Biochemist: The target is a DUF192 domain-containing protein from Myxococcia: MRPTRAVTRSLLALAIILSSTISACASEPRVVLHTASGEVPVTVEVVSTPAQQAIGLMYRKELGAMAGMLFVFDTTVEHPFWMKNTVLPLDMIFLGEDRKVIGIVKDAVPFTTTARTVGAPSRYVLEVNAGFSTKHGVKGGDLVSFENIPAAP

The starting minibinder is: NILFFDNKNEEEDLKFLKEAREILKKRKDDDDDDDDDADELDEQLQQIDDEYYDIIRRRRRRRRR

The predicted pose of the binder on its target:
């Protein structure tokens, strides 16, 4: 008779905490990478105009471990990338029109201006911290889901 | 960030430069008064302004002829 009251109060408190956490995260733009080892959510800043895309992560000092920048292009063509004015080491994950990984430029060296391509047309590019792709097992052919990204067709 | 963009004419160049200037100004304002990054940003903002007014000067020269 005495243990039942304590268990009921603990369950109610846990349910309230879970509901509050879910509501707080639902509105931000993010992508989910579907890797062989599981789902990897990334909170993204979305860049869709030529000026936004040319500047990208220039002059940024910090990028969260599970944060990134999603480039949304109007056309599916080769989009060469570089590290001009960029101090953060990056991985560049190139996505096709079908939102599958078509190629990855790993460990792009800060401040280097050499052209980076993956030899195939892309509709989107995801920039994340260098080492992200290896740590999370991101591979060519992986599907990427977009959440709360109204600029993405 | 993207290496290459296709600017077809002076009007698209001016639109790009104006938007790029606004983005970089906001990025400078968010930079917690760190003067090291401010120098790099100020140089790029100056390059944007110089290119913008170079286009304007070329238009004025053509109109006088």
């Amino acid at each position: 008779m005495r243990p039942t009251r304590a268990v009921t109060r603990s369950l109610l408190a846990l349910a309230i905490i879970l509901s509050s956490t879910i509501s707080a995260c639902a509105s931000e733009p993010r992508v989910v990478l579907h890797t062989a080892s599981g789902e990897v959510p990334v909170t993204v800043e979305v860049v869709s105009t030529p000026a936004q895309q040319a500047i990208g992560l220039m002059y940024r000092k910090e990028l969260g471990a599970m944060a990134g920048m999603l480039f949304v292009f109007d056309t599916t063509v080769e989009h060469p990338f570089w590290m001009k004015n960029t101090v953060l080491p990056l991985d560049m994950i190139f996505l096709g029109e079908d939102r599958k990984v078509i190629g990855i430029v790993k460990d792009a060296v800060p401040f280097t201006t050499t052209a980076r391509t993956v030899g195939a047309p892309s509709r989107y590019v995801l920039e994340v911290n260098a080492g992200f792709s290896t740590k999370h097992g991101v591979k060519g052919g992986d599907l990427v889901s977009f959440e709360n990204i109204p600029a993405a067709p | 960030n993207i290496l290459f963009f296709d600017n077809k004419n002076e009007e698209e160049d001016l639109k790009f430069l104006k938007e790029a200037r606004e983005i970089l100004k906001k990025r400078k304002d968010d930079d917690d008064d760190d003067d090291d990054d401010a120098d790099e940003l100020d140089e790029q903002l100056q390059q944007i302004d110089d290119e913008y007014y170079d286009i304007i000067r070329r238009r004025r020269r053509r109109r006088r002829r």

Structural biologist: The structures and binding effects here are all computed estimates, which experiments would have to confirm.

Biochemist: How would glutamate in place of the binder's Arg27 change the interaction with the target?

Structural biologist: It is predicted to weaken it greatly. Arg27, on the first helix, hydrogen-bonds to the backbone of the target's Gly56 and Met58 and lies against Arg60, despite their like charges. The mutant has no reliable bound structure. Glutamate might seem a better partner for Arg60, but it is shorter and cannot donate those hydrogen bonds, which probably matters more.

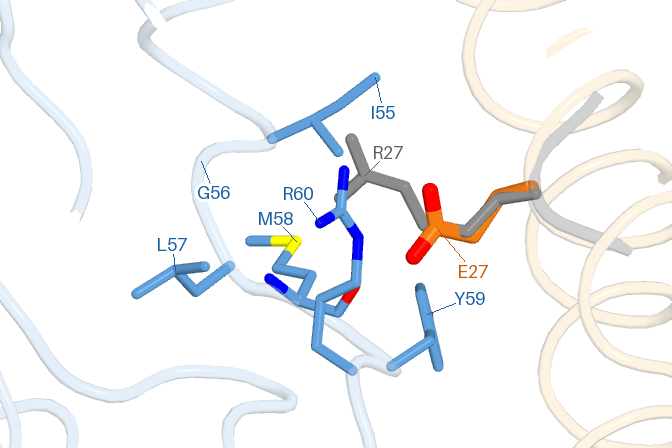
Glutamate (new side chain, orange) in place of Arg27 (old side chain, gray), overlaid on the earlier pose beside target residues Ile55 to Arg60 (blue). Only one of the repeated predictions is pictured each time, with dashes for its possible hydrogen bonds; a bond that most other predictions lack is treated as absent in the text.

Biochemist: Would the binder bind better or worse with leucine in place of its Asp37?

Structural biologist: Much better, by prediction. Asp37, on the second helix, forms a salt bridge with the target's Lys61. Leucine keeps touching Lys61 and also reaches Tyr59, Val87 and Phe111, so the gain plausibly comes from covering a hydrophobic patch. The binder's Asp33 picks up a salt bridge to Lys61, though its Gln44 loses hold of Tyr59. This mutant becomes the running best.

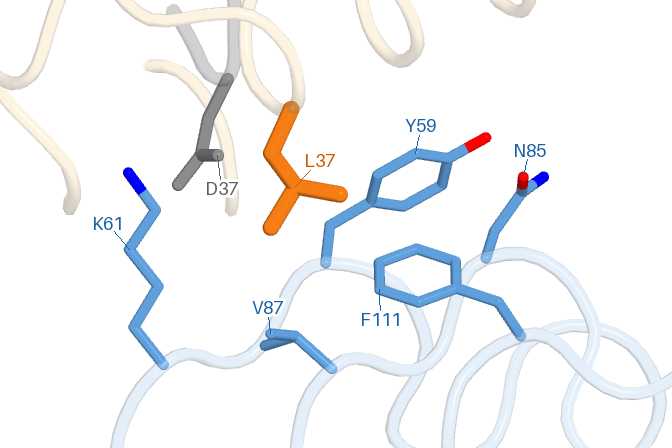
Leucine in place of Asp37, with the target's Tyr59, Lys61, Val87 and Phe111.

Biochemist: Should tyrosine in place of the binder's Leu3 be avoided?

Structural biologist: Not necessarily; it is predicted to be neutral. Leu3, in the N-terminal loop, makes a backbone hydrogen bond with the target's Pro80 and rests against Pro80, Phe81, Trp82 and Ala115. Tyrosine does the same, its ring finding no new partner. Leucine stays.

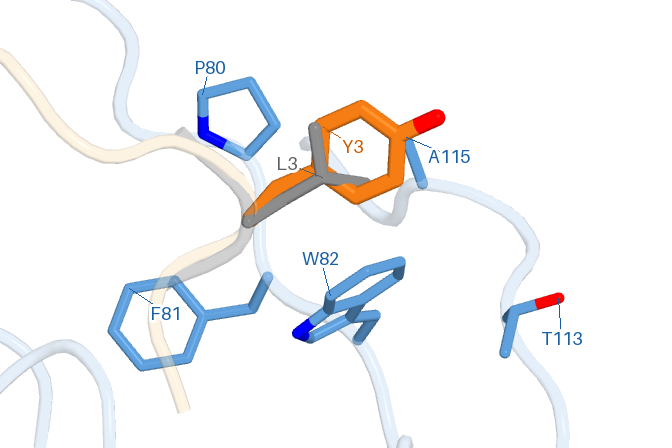
Tyrosine in place of Leu3, with the target's Pro80, Phe81, Trp82 and Ala115.

Biochemist: Does binding rise with histidine in place of the binder's Arg27?

Structural biologist: No, predicted binding falls sharply. Histidine touches the target's Tyr59 and Arg60, but the hydrogen bonds to the Gly56 and Met58 backbone disappear, and the binder's Leu37 slips off Lys61 and Val87. Taken with the glutamate result, this suggests the site needs arginine's reach and hydrogen-bond donors. Arg27 stays.

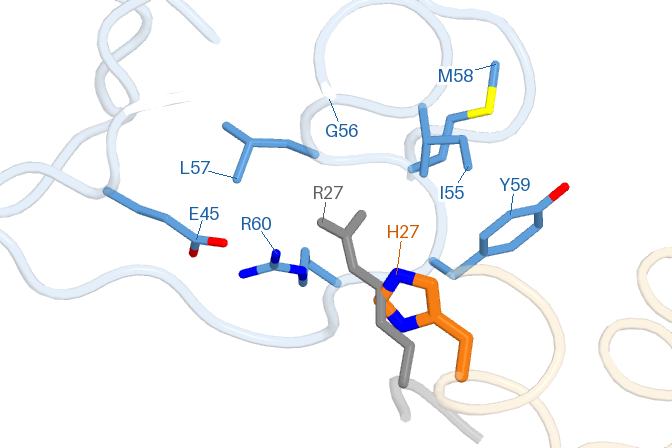
Histidine in place of Arg27, with the target's Gly56, Met58, Tyr59 and Arg60.

Biochemist: Relative to the running best, is the mutant with tyrosine in place of the binder's Phe16 a tighter or a looser binder?

Structural biologist: Far looser, the prediction says. Phe16, on the first helix, sits against Pro50, Ala51 and Ala54 of a target helix. With tyrosine, no dependable binding arrangement emerges. The added hydroxyl may be crowded or lack a partner on this nonpolar surface, but that is only an inference.

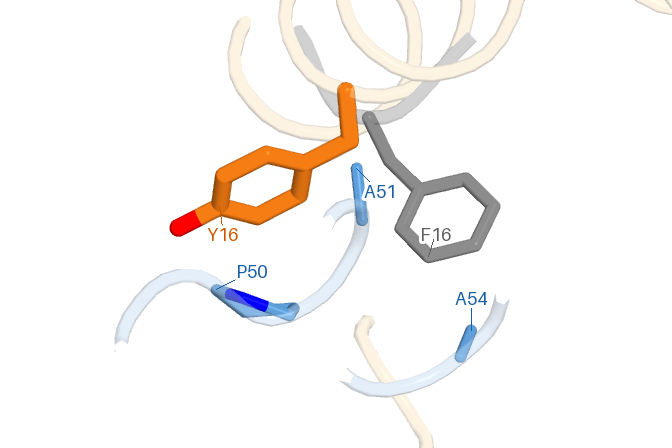
Tyrosine in place of Phe16, overlaid on the earlier pose beside the target's Pro50, Ala51 and Ala54.

Biochemist: What would leucine in place of the binder's Glu40 do to the interaction?

Structural biologist: It is expected to strengthen it. Glu40, a helical turn from Leu37, only grazes the target's Tyr59 and Asn85. Leucine is also peripheral, but brushes Phe111 too. Elsewhere, the binder's Gln44 regains its hydrogen bond to Tyr59, and its Asn1 gains one to the Ala54 backbone. Such light contact explains little, though removing a charge beside the hydrophobic patch may help. The running best now carries Leu37 and Leu40.

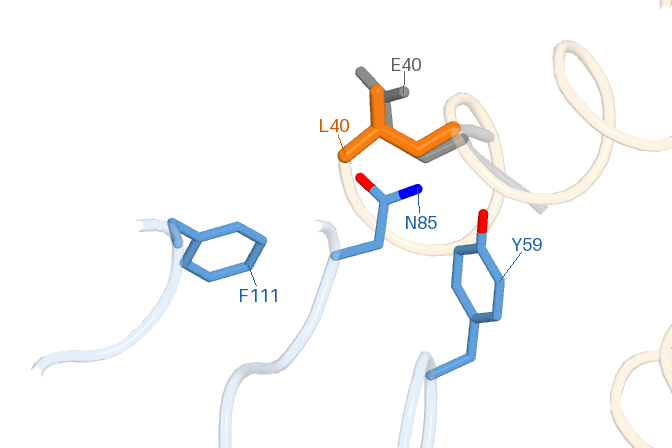
Leucine in place of Glu40, with the target's Tyr59, Asn85 and Phe111.

Biochemist: Does the binder bind better or worse with alanine in place of its Leu37?

Structural biologist: Worse, in the prediction. Alanine loses the target's Val87 and Phe111 and scarcely reaches Tyr59 and Lys61. So being uncharged is apparently not enough here: the side chain needs the bulk to cover the patch. Leu37 stays.

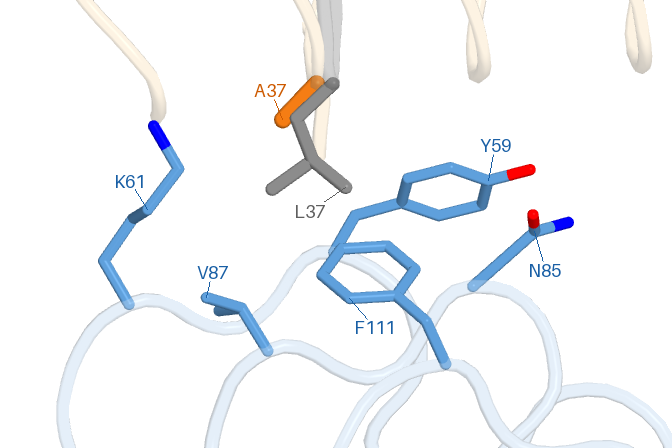
Alanine in place of Leu37, with the target's Tyr59, Lys61, Val87 and Phe111.

Biochemist: Is glycine in place of the binder's Ile2 something to avoid?

Structural biologist: Not necessarily; predicted binding is about the same. Ile2 makes a backbone hydrogen bond with the target's Gln53 and nestles among Gln53, Phe73, His79 and Phe81. Glycine leaves only glancing contacts, and the binder's Asn1 loses Ala54 and Ile55. The contacts don't explain why this costs so little. The running best is unchanged.

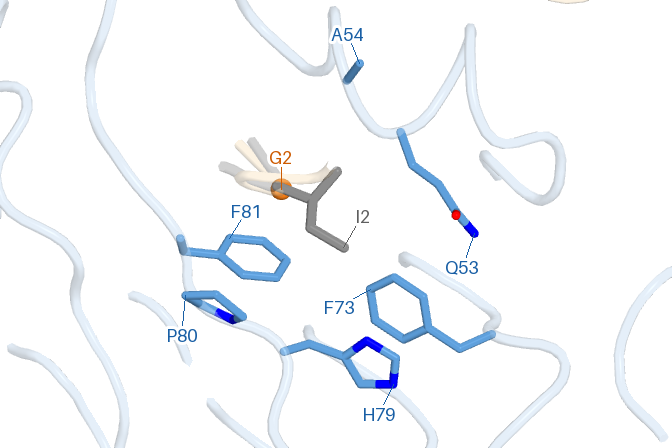
Glycine in place of Ile2, with the target's Gln53, Phe73, His79 and Phe81.

Biochemist: Tell me whether binding rises with isoleucine in place of the binder's Phe4.

Structural biologist: No, computed binding stays flat. Neither residue at this loop position keeps a lasting contact with the target, so there is probably little to gain or lose. Phe4 stays.

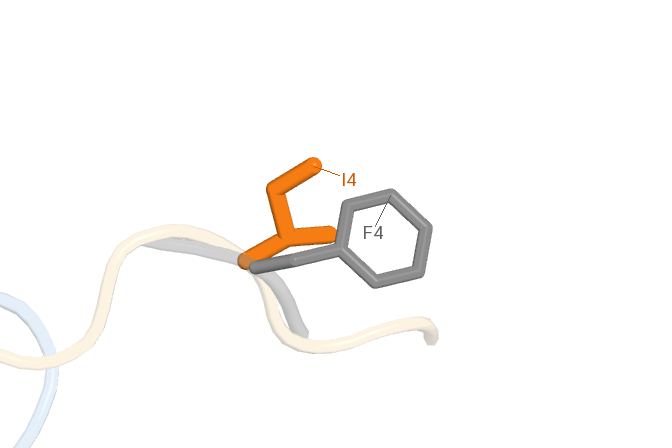
Isoleucine in place of Phe4, with no target residue near enough to be drawn.

Biochemist: Is the mutant with phenylalanine in place of the binder's Leu40 tighter or looser than the running best?

Structural biologist: It is predicted to be looser. The ring presses on the target's Tyr59 and Asn85 more firmly than leucine does, but no longer brushes Phe111. The binder's Leu37 loses Val87, and the salt bridges to Lys61 rearrange, with the binder's Asp33 and Asp35 letting go and Asp34 stepping in. The larger ring may nudge its neighbors out of position. Leu40 stays.

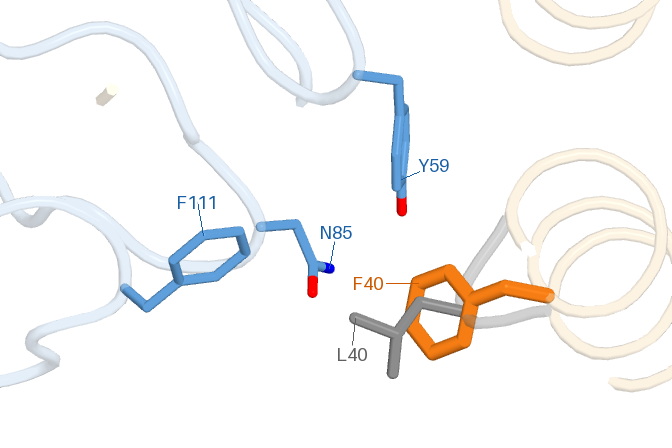
Phenylalanine in place of Leu40, with the target's Tyr59, Asn85 and Phe111.

Biochemist: How would isoleucine in place of the binder's Phe16 affect the interaction?

Structural biologist: It would weaken it, according to the prediction. Isoleucine keeps the target's Pro50 and Ala51 but misses Ala54, and the binder's Leu37 loses Val87. Given the tyrosine result too, this surface seems to prefer a broad, wholly nonpolar ring. Phe16 stays.

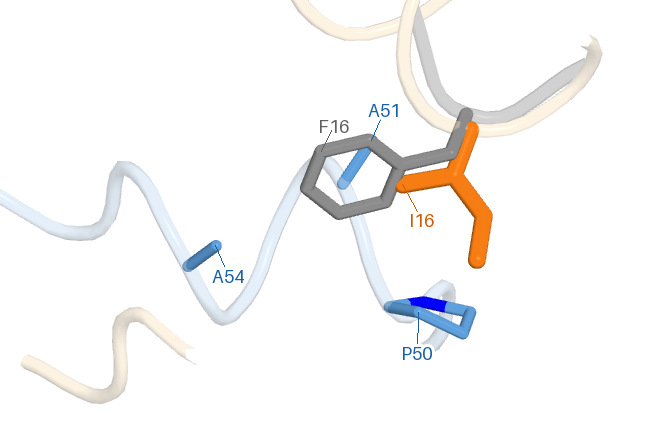
Isoleucine in place of Phe16, with the target's Pro50, Ala51 and Ala54.

Biochemist: Would the binder bind better or worse with valine in place of its Asn1?

Structural biologist: Neither; predicted binding is similar. Asn1 hydrogen-bonds to the backbone of the target's Ala54 and touches Ala54, Ile55, Met58 and Phe71. Valine gives up that bond and settles against Ile55, Gly56, Met58 and Trp82. Both use their own backbone to bond with Trp82 and Glu127, which may be why the substitution matters little. Asn1 stays.

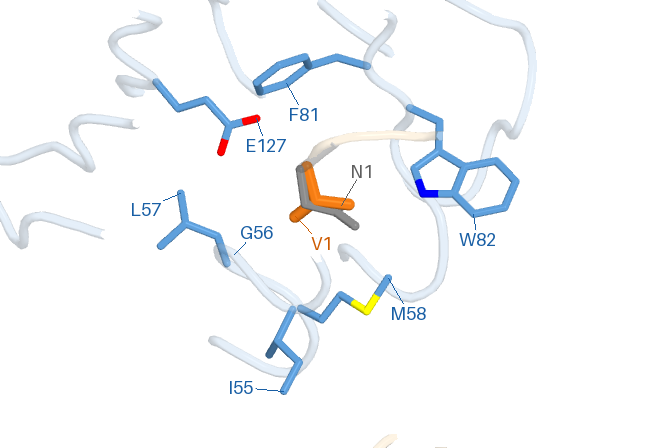
Valine in place of Asn1, with the target's Ile55, Met58, Trp82 and Glu127.

Biochemist: Should tryptophan in place of the binder's Ile2 be avoided?

Structural biologist: Not on this evidence; it is neutral in the prediction. Tryptophan keeps isoleucine's contacts and adds the target's Pro50, while the binder's Asn1 shifts from Ala54 and Met58 toward Gly56 and Leu57. With glycine also tolerated, side-chain size seems to count for little here. Ile2 stays.

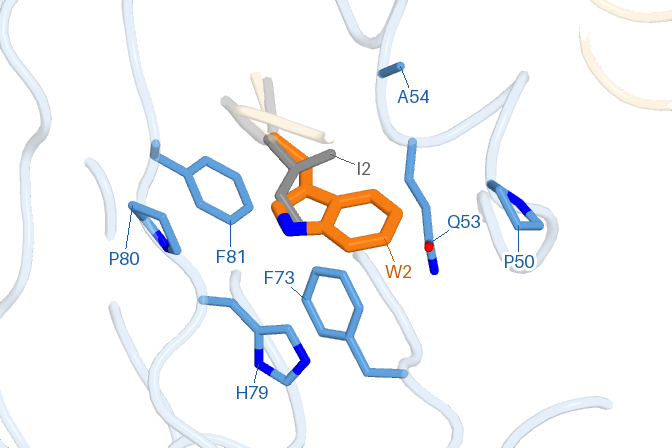
Tryptophan in place of Ile2, with the target's Pro50, Gln53, Phe73, His79 and Phe81.

Biochemist: Does lysine in place of the binder's Leu3 raise binding?

Structural biologist: No, it is expected to stay level. Lysine keeps the backbone bond with the target's Pro80 and the contact with Trp82. It gives up packing against Pro80, Phe81 and Ala115, but hydrogen-bonds to the Thr113 backbone, perhaps an even trade. Leu3 stays.

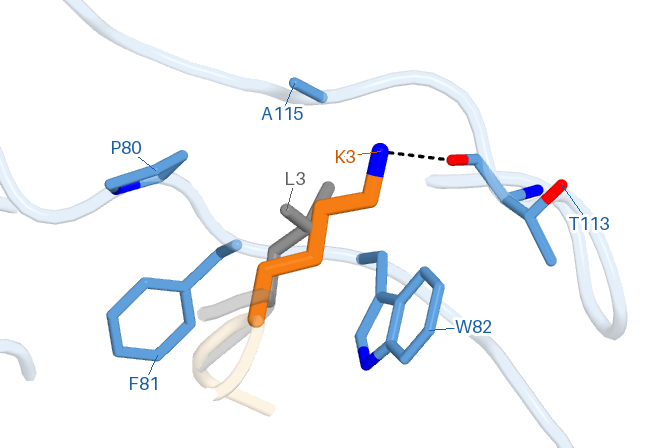
Lysine in place of Leu3, with the target's Pro80, Trp82 and Thr113.

Biochemist: With Leu40 now present, does tyrosine in place of the binder's Leu3 give tighter or looser binding than the running best?

Structural biologist: Neither; predicted affinity is about the same. Tyrosine again reproduces leucine's contacts with the target's Pro80, Phe81, Trp82 and Ala115. Every residue tried here keeps the backbone bond to Pro80, which may matter more than the side chain. The substitution is not kept.

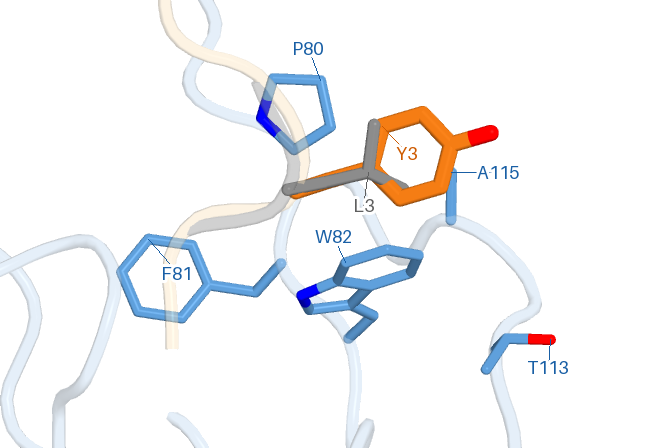
Tyrosine in place of Leu3, with the target's Pro80, Phe81, Trp82 and Ala115.

Biochemist: How would lysine in place of the binder's Glu19 change the interaction?

Structural biologist: It is predicted to weaken it severely. Glu19, on the first helix, hydrogen-bonds to the target's Thr49 and touches Ala51. The mutant yields no trustworthy complex. Glutamate probably suits this spot at the start of a target helix, where a negative charge is favorable and lysine cannot accept the hydrogen bond. Glu19 stays.

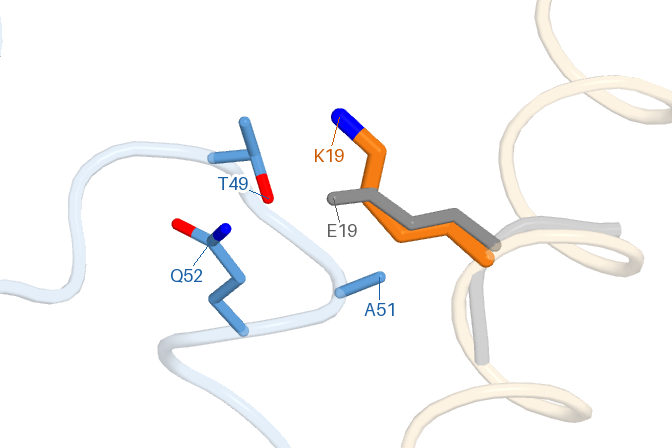
Lysine in place of Glu19, overlaid on the earlier pose beside the target's Thr49, Ala51 and Gln52.

Biochemist: Which design comes out best overall?

Structural biologist: The one with leucine in place of both Asp37 and Glu40. Its interface is confidently modelled, and it is predicted to bind far better than the start: NILFFDNKNEEEDLKFLKEAREILKKRKDDDDDDDDLADLLDEQLQQIDDEYYDIIRRRRRRRRR

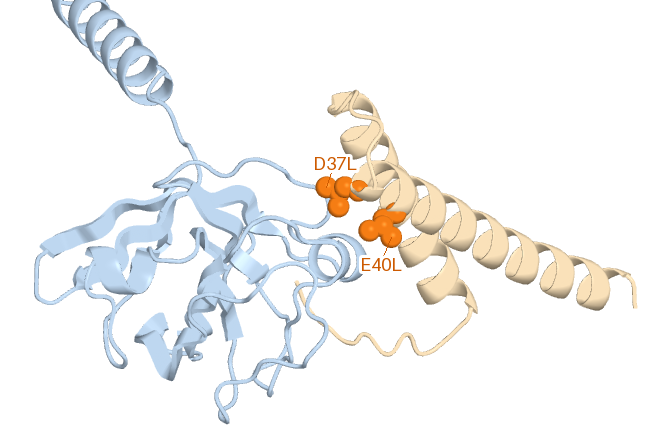
The final complex, with the target pale blue, the binder pale orange and the side chains that differ from the start as orange spheres.

Biochemist: What does this target want from a binder?

Structural biologist: On the binder's first helix, the predictions favor phenylalanine at 16 against the target's Pro50, Ala51 and Ala54, glutamate at 19 for Thr49, and arginine at 27 for the Gly56 and Met58 backbone. On the second, they favor leucine at 37, covering Tyr59, Val87 and Phe111, and leucine beside it at 40. The binder's N-terminal loop makes backbone hydrogen bonds and tolerates varied side chains. Its Ile23, Leu24, Leu41, Gln44 and the aspartates near the target's Lys61 also make contact, but are untested.

The predictions argue against tyrosine or isoleucine at binder position 16, lysine at 19, glutamate or histidine at 27, aspartate or alanine at 37, and glutamate or phenylalanine at 40.